# Reading a nanobody's interface with a viral metagenome methyltransferase

A tyrosine sits in a loop near the N-terminus of our target, a methyltransferase sequence from a viral metagenome. The binder, a nanobody, lies against this loop and reaches across to a pair of helical histidines and the C-terminal tail.

Target: MKMEGQYTFNNWYIPQRMMDGINRYLDYGVIPGGFLQAVICNDLMEAACRADIENRNNLPAFVAFFYHHTPSGCWGSQEKMLAWHERGGLTCN

Starting binder: QVQLQESGGGLVQPGGSLRLSCAASGTTDSEGRRGWYRQAPGKERELVASIISNTLKAYAESVEGRFTISRDNVKNTLYLQMNSLKPEDTAMYYCRDFVSRSWGQGTQVTVSS

In silico complex, binder last:
Amino acid sequence: MKMEGQYTFNNWYIPQRMMDGINRYLDYGVIPGGFLQAVICNDLMEAACRADIENRNNLPAFVAFFYHHTPSGCWGSQEKMLAWHERGGLTCN
Amino acid sequence: QVQLQESGGGLVQPGGSLRLSCAASGTTDSEGRRGWYRQAPGKERELVASIISNTLKAYAESVEGRFTISRDNVKNTLYLQMNSLKPEDTAMYYCRDFVSRSWGQGTQVTVSS
């Protein structure tokens, strides 16, 4: 998929370099790196600790993205993340 | 439950244009991720375009530059503007609401001389 534009929420944004991992997770269920896993699993402490400076400064955009723009079955806990992975995301099932 | 109704399909010559519409009703978040899939006979259903937010869209490489996804949040309607249509764009086109995982019934697009 070719991306056009950038996700923004108030003054926060998702860095474009993070979108490939997010899209692979959503579309195919590919488990992303530790920061995105922490966000998906609703683990605030781990997300804040694993984030680099840019992602940490934009953490509200990541939260808003999953909350408002993705199925509730793909985020909220490790169990949900693993179930999303097992089903193969949106495109394969 | 979200209900989706596609319209705007039809028969068009190569190089032509069509605009698909998808009206959503029921309990919906009009700003949630929505998209268009297509399925040609004997093929898997594939994602063509999605609008993730008002500032972020995604396109299949085969349609990038030719198709434009948009929406009207007031009418709760998703659009797909299809320009420079090719025979390989022939398929049933489906609207999806990603949050509710709902599908429409589809609208047929046929590109033939």
């Amino acid at each position: 998929m070719k991306m056009e534009g950038q996700y923004t929420f108030n003054n926060w944004y998702i860095p474009q370099r993070m979108m490939d991992g997010i899209n692979r997770y959503l579309d195919y269920g590919v488990i992303p790196g530790g920061f995105l896993q922490a966000v998906i699993c609703n683990d605030l402490m781990e997300a804040a600790c694993r984030a680099d400076i840019e992602n940490r400064n934009n953490l509200p955009a990541f939260v808003a993205f999953f909350y408002h723009h993705t199925p509730s079955g793909c985020w909220g806990s490790q169990e949900k993340m693993l179930a999303w992975h097992e089903r193969g995301g949106l495109t394969c099932n | 439950q979200v209900q989706l109704q596609e319209s705007g399909g039809g028969l068009v010559q190569p190089g032509g244009s069509l605009r698909l519409s998808c009206a959503a009703s029921g309990t919906t978040d009009s700003e949630g991720r929505r998209g268009w899939y297509r399925q040609a006979p004997g093929k898997e259903r594939e994602l063509v375009a999605s609008i993730i937010s008002n500032t972020l869209k995604a396109y299949a490489e085969s349609v990038e530059g030719r198709f434009t996804i948009s929406r009207d949040n007031v009418k709760n309607t998703l659009y797909l503007q299809m320009n420079s249509l090719k025979p390989e764009d022939t398929a049933m086109y489906y609207c999806r609401d990603f949050v509710s995982r709902s599908w429409g019934q589809g609208t047929q697009v046929t590109v033939s001389s």

Every structure and binding effect here is computed, not measured. Numbering runs sequentially along each chain, without an antibody scheme. Edits are always in the binder, and each mutant is made from and compared with the reference, the best design so far.

## 1. G32S

Problem: Is G32S, in CDR1, worse at binding than the starting reference?

Solution: No, it is predicted to be equivalent. The glycine only grazes the target's H68 and H69, and serine finds no lasting partner for its hydroxyl. The reference stands.

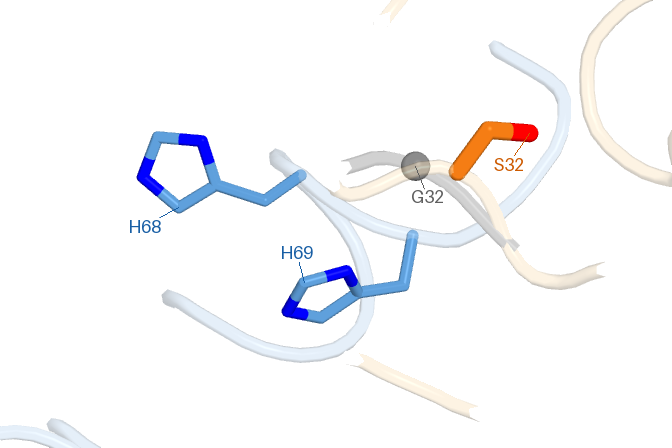
G32S beside target H68 and H69, with the old side chain gray, the new one orange and target residues blue. The close-ups each come from a single predicted structure, whose polar contacts are dashed; the text follows the consensus of the predictions, so the two can differ.

## 2. D29E

Problem: Does D29E, also in CDR1, improve binding, or is it a liability?

Solution: Neither; it is predicted to be neutral. Aspartate brushes the target's H68, while the longer glutamate keeps the charge but makes no steady contact. We keep aspartate.

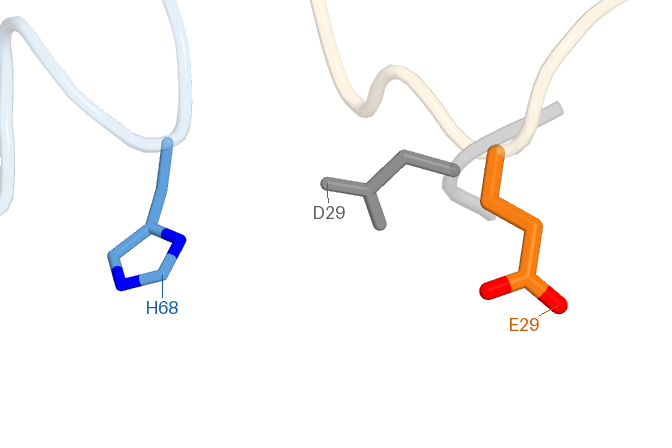
D29E beside target H68.

## 3. R96H

Problem: Would R96H, in CDR3, bind less well than the reference?

Solution: Yes, less well, by prediction. Arginine hydrogen-bonds to the backbone of the target's L90. Histidine may be too short to do so, but the mutant cannot be placed reliably, leaving that explanation uncertain.

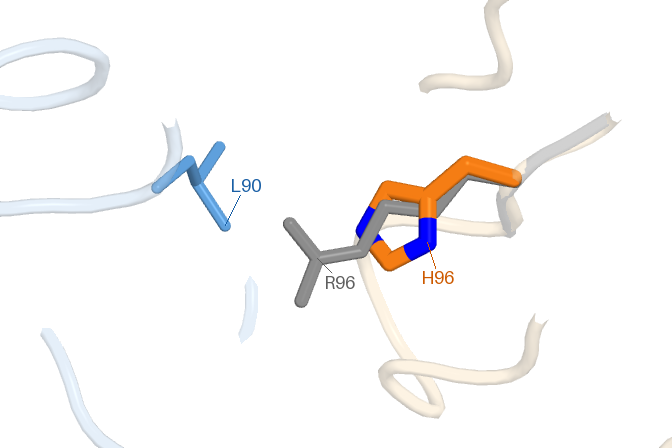
R96H near target L90, with the mutant laid onto the reference's pose.

## 4. R33V

Problem: A colleague thinks R33V, in CDR1, binds more poorly. Do you agree?

Solution: The prediction sides with the colleague. Arginine forms a salt bridge with the target's D27, which a short, uncharged valine cannot do. With no trustworthy pose for the mutant, we cannot say whether that bridge is the loss that matters.

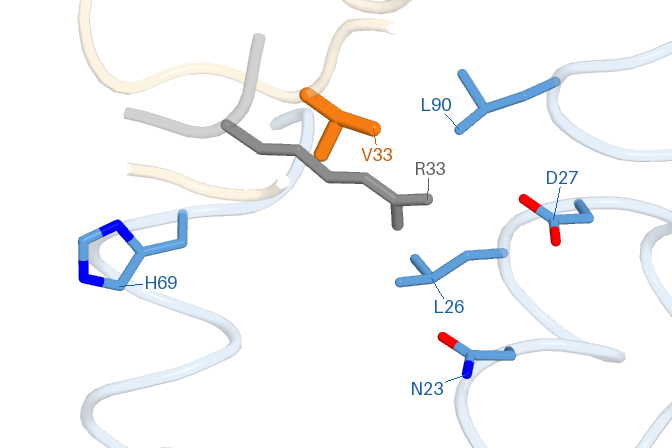
R33V with target N23, L26, D27, H69 and L90.

## 5. R33T/T55D/V99L

Problem: Would R33T/T55D/V99L, one edit in each CDR, strengthen the grip?

Solution: No, the predicted grip weakens. The edits replace the arginine paired with target D27, a threonine hydrogen-bonded to target Q6 and a valine resting on target H69. The resulting pose is uncertain, and no single edit can be blamed.

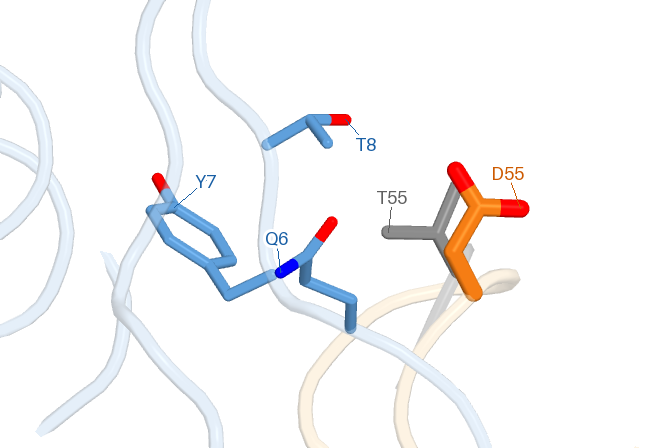
T55D beside target Q6, Y7 and T8.

## 6. D29S/K57R/R101E

Problem: If the reference acquires D29S/K57R/R101E, which way does binding move?

Solution: Sharply upward, in the prediction. In CDR3, R101 puts a positive charge near the target's R87; glutamate turns that into a salt bridge and also lies against target L90. S29 hydrogen-bonds to the backbone of target H68, and R57 in CDR2 keeps lysine's backbone bond to target E4. Charge reversal is an attractive explanation, but the edits arrive together. All three enter the new reference.

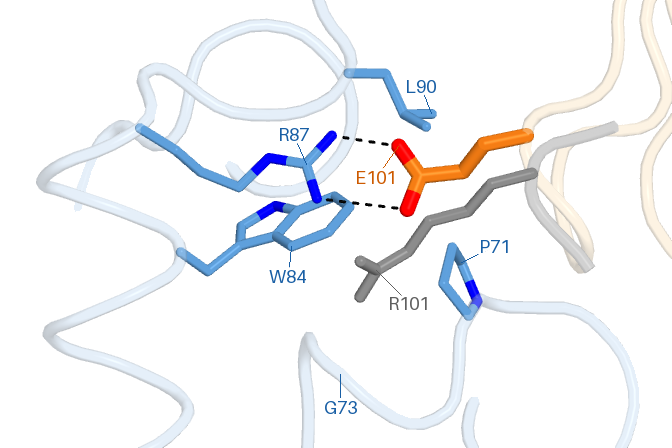
R101E with target P71, G73, W84, R87 and L90.

## 7. I52T

Problem: Is I52T, in CDR2, worse at binding than this reference?

Solution: No, it is predicted to be far better. Both residues nestle against the target's Y7, F65 and H69, so the differences lie nearby. Binder T55 gains a hydrogen bond to the backbone of target T8, and binder R33 gives up target D27 and settles against H69. Perhaps the smaller, more polar threonine lets its neighbours seat better. This mutant becomes the reference.

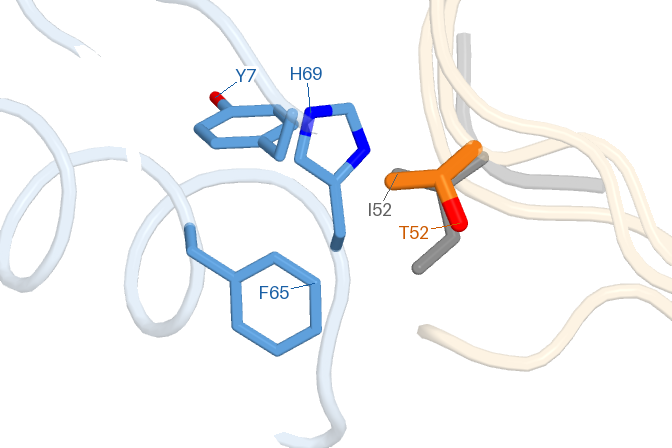
I52T among target Y7, F65 and H69.

## 8. F98Y

Problem: Is F98Y, in CDR3, a help or a liability?

Solution: Neither, as modelled. Either ring rests on the target's L90, and the added hydroxyl finds no partner. Phenylalanine stays.

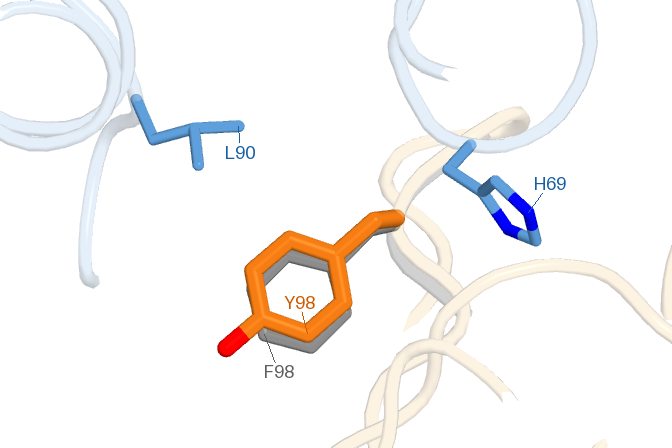
F98Y near target H69 and L90.

## 9. S53T

Problem: Would S53T, in CDR2, bind less well?

Solution: No, it is expected to bind about as well. Threonine touches the target's Y7 as serine does. Binder T55 loses its bond to the backbone of target T8 while binder E101 gains contact with target W84, with no apparent net benefit. We keep serine.

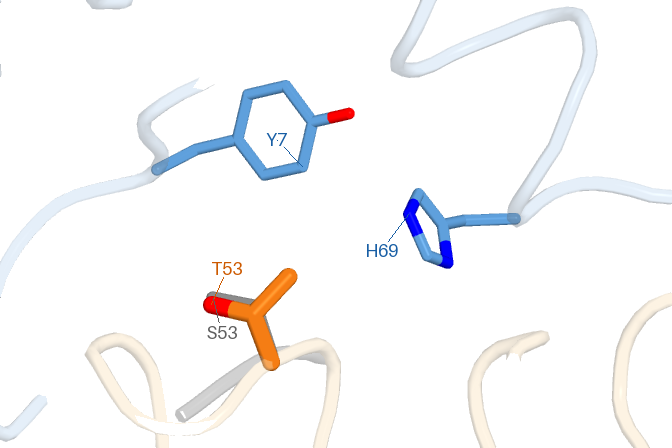
S53T beside target Y7 and H69.

## 10. T55V

Problem: Our colleague suspects that T55V, in CDR2, binds more poorly. Is that so?

Solution: Yes, it is predicted to be worse. Valine has threonine's shape without its hydroxyl. It keeps the backbone pairing with the target's Q6 and leans on Y7, but the side-chain hydrogen bonds to Q6 and T8 disappear. The hydroxyl therefore seems to matter.

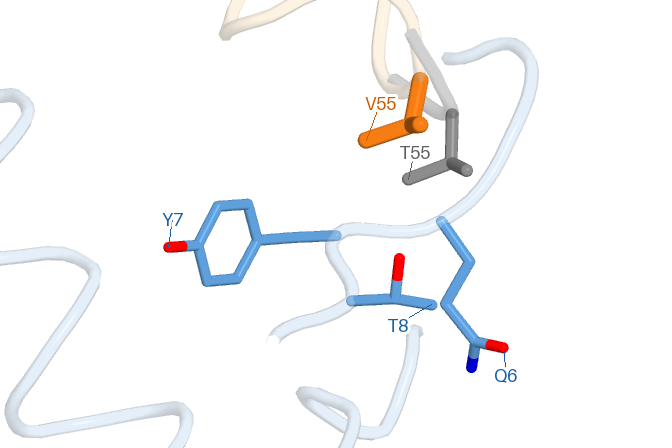
T55V beside target Q6, Y7 and T8.

## 11. T55Y

Problem: Would T55Y strengthen the grip?

Solution: No, the computed grip is far weaker. Tyrosine has a hydroxyl, but at the end of a bulky ring. It loses all of threonine's bonds, even the backbone pairing, and merely skims the target's E4. Binder T52 and S53 also leave target Y7, suggesting that the ring displaces the loop.

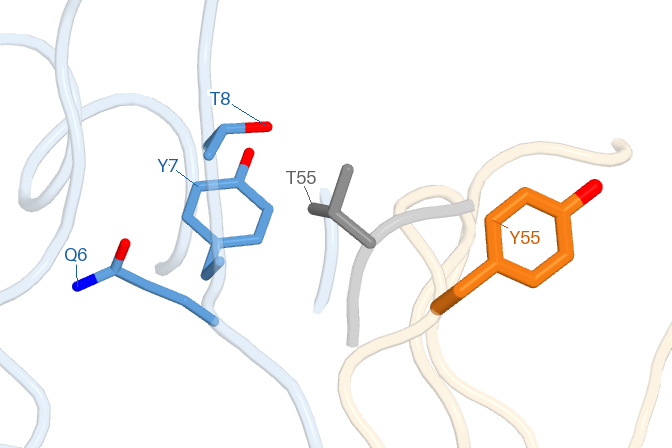
T55Y with target Q6, Y7 and T8.

## 12. E101M

Problem: Suppose the reference acquires E101M in CDR3. Which way does binding go?

Solution: Downward, by prediction. Methionine fits against the target's P71, W84 and R87, but cannot form glutamate's salt bridge with R87. Nonpolar contact seems a poor substitute for the charge. This single edit supports a role for E101 in mutant 6.

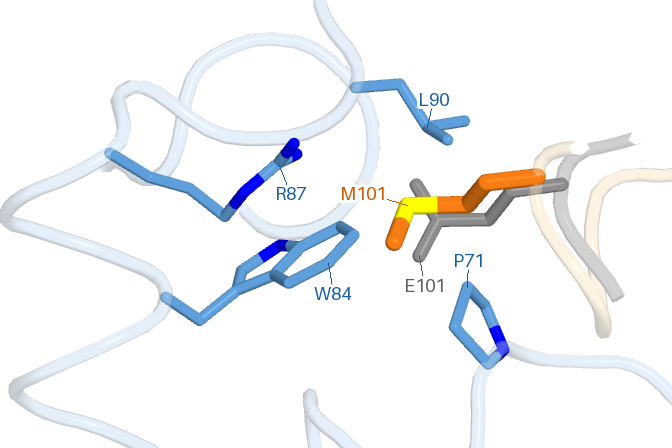
E101M among target P71, W84, R87 and L90.

## 13. R57W

Problem: Is R57W, in CDR2, worse at binding than the reference?

Solution: No, the two are predicted to be equivalent. Tryptophan adds contact with the target's E4 and G5 and keeps the backbone bond to E4. Lysine, arginine and tryptophan all make that bond, so the main chain probably does the work. Arginine stays.

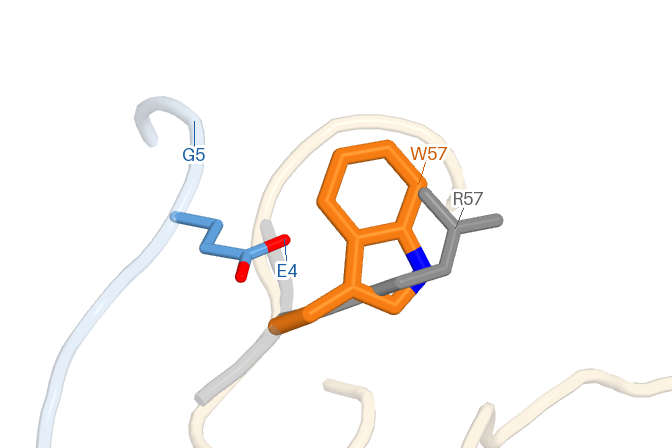
R57W beside target E4 and G5.

## 14. G32E

Problem: Does G32E, in CDR1, improve binding or harm it?

Solution: It is a large predicted liability. Glutamate loses glycine's faint touch on the target's H68 and H69, and neighbouring R33 loses its backbone hydrogen bond to H69. Since serine is tolerated in an earlier reference, size or charge may be the trouble, though the contacts do not settle it.

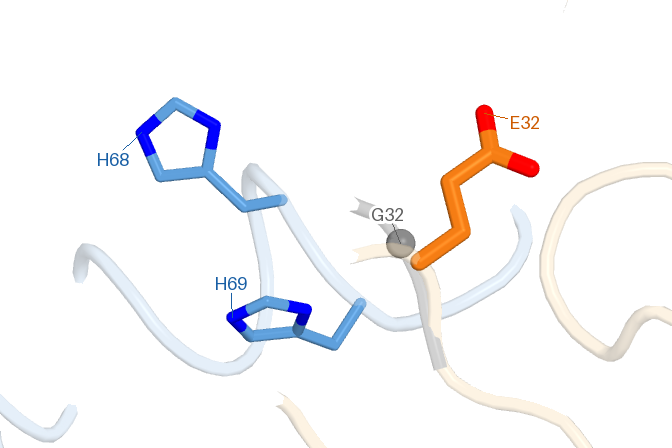
G32E near target H68 and H69.

## 15. T52L/A58E/Y59Q

Problem: Would T52L/A58E/Y59Q, all in CDR2, bind less well?

Solution: Yes, far less well, as modelled. L52 still meets the target's Y7, F65 and H69, but binder R33 comes off H69. E58 brings a negative charge near target D27, and Q59 keeps the backbone bond to target K2 while losing the ring's contact with E4. Any of these could contribute.

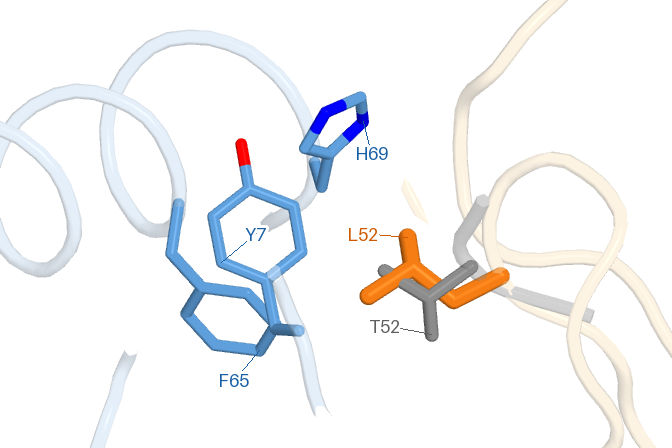
T52L among target Y7, F65 and H69.

## 16. T55N

Problem: The colleague expects T55N, in CDR2, to bind more poorly. What is your view?

Solution: It is predicted to bind much more poorly. Asparagine can make hydrogen bonds, yet it keeps none of threonine's bonds to the target's Q6 and T8 and only grazes E4. Valine, tyrosine and asparagine together suggest that this spot needs both threonine's branched shape and its hydroxyl.

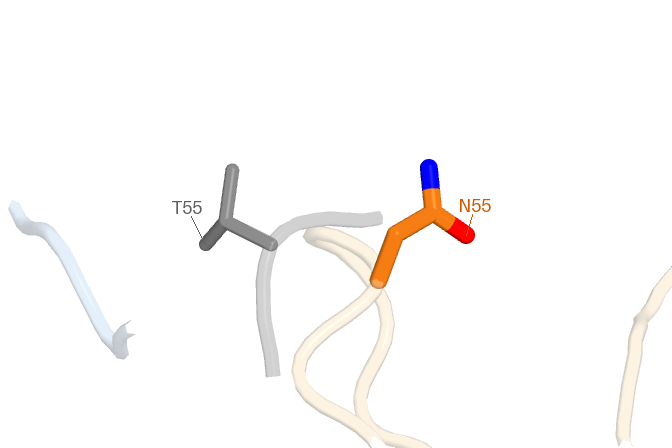
T55N, with the reference binder laid onto the new pose and no target residue close enough to draw.

## 17. R33L/R96T/V99S

Problem: Would R33L/R96T/V99S, spanning CDR1 and CDR3, tighten the grip?

Solution: No, it is predicted to loosen greatly. In the reference, R33 and V99 rest on the target's H69, and R96 hydrogen-bonds to the backbone of target T91. The mutant has no dependable pose, so we cannot see which loss matters most.

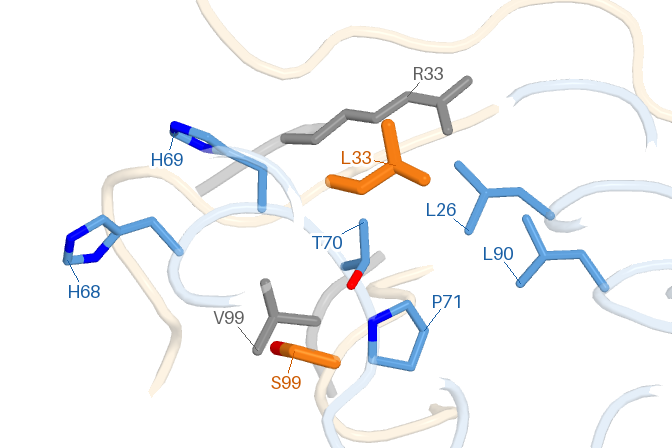
V99S and R33L with target L26, H68, H69, T70, P71 and L90.

## 18. T52L/L56I/V99T

Problem: Imagine the reference with T52L/L56I/V99T, in CDR2 and CDR3. Where does binding move?

Solution: Steeply downward, in the prediction. L52 keeps threonine's partners, I56 trades the target's M3 for G5, and T99 loses steady contact with target H69. Binder R33 leaves H69 too. Both mutants carrying T52L fare badly, but neither isolates it.

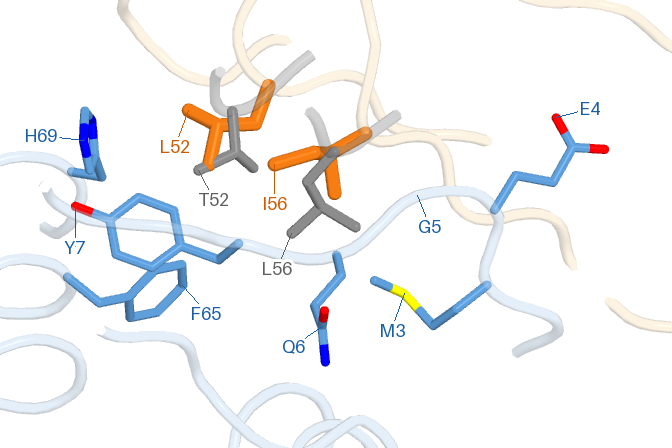
L56I and T52L with target M3 through Y7, F65 and H69.

## 19. V99I

Problem: Is V99I, in CDR3, worse at binding than the reference?

Solution: Yes, it is predicted to be far worse. Isoleucine still touches the target's H69, but binder R33 stops packing there and returns to target D27. The extra carbon may crowd the histidine. That D27 salt bridge reappears in many weaker mutants, so it may signal a less favorable seating.

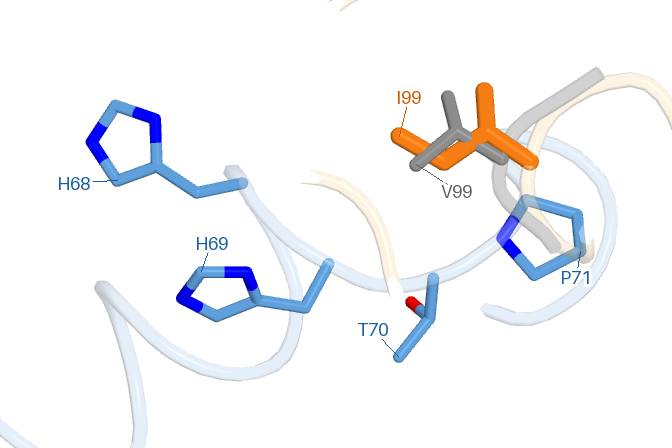
V99I beside target H68, H69, T70 and P71.

## What the target wants

The best design is mutant 7, carrying D29S/I52T/K57R/R101E. It is predicted to bind far better than the start, with a confidently modelled interface.

Final binder: QVQLQESGGGLVQPGGSLRLSCAASGTTSSEGRRGWYRQAPGKERELVASITSNTLRAYAESVEGRFTISRDNVKNTLYLQMNSLKPEDTAMYYCRDFVSESWGQGTQVTVSS

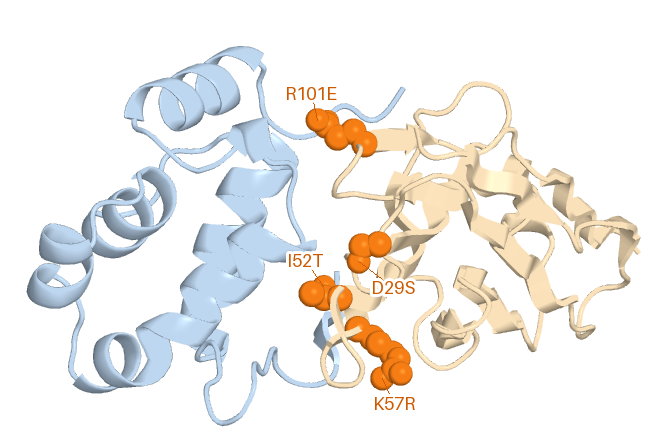
The final complex, with the target pale blue, the binder pale orange and side chains that differ from the start as orange spheres.

Along the target's N-terminus, the predictions favor a CDR2 whose backbone pairs with K2, E4 and Q6, through binder positions 59, 57 and 55. Position 55 prefers threonine, whose hydroxyl reaches target Q6 and T8. Position 52 does better with threonine than isoleucine against target Y7, F65 and H69.

Around the target's H69, they favor arginine at binder position 33 and the compact valine at 99. Toward the C-terminus, they favor glutamate at 101 opposite target R87, and arginine at 96 reaching the backbone of the tail.

Binder positions 53, 57 and 98 tolerate the edits tried. The predictions argue against replacing T55 or either anchoring arginine, 33 and 96, and against enlarging V99, putting glutamate at 32 or removing the negative charge at 101.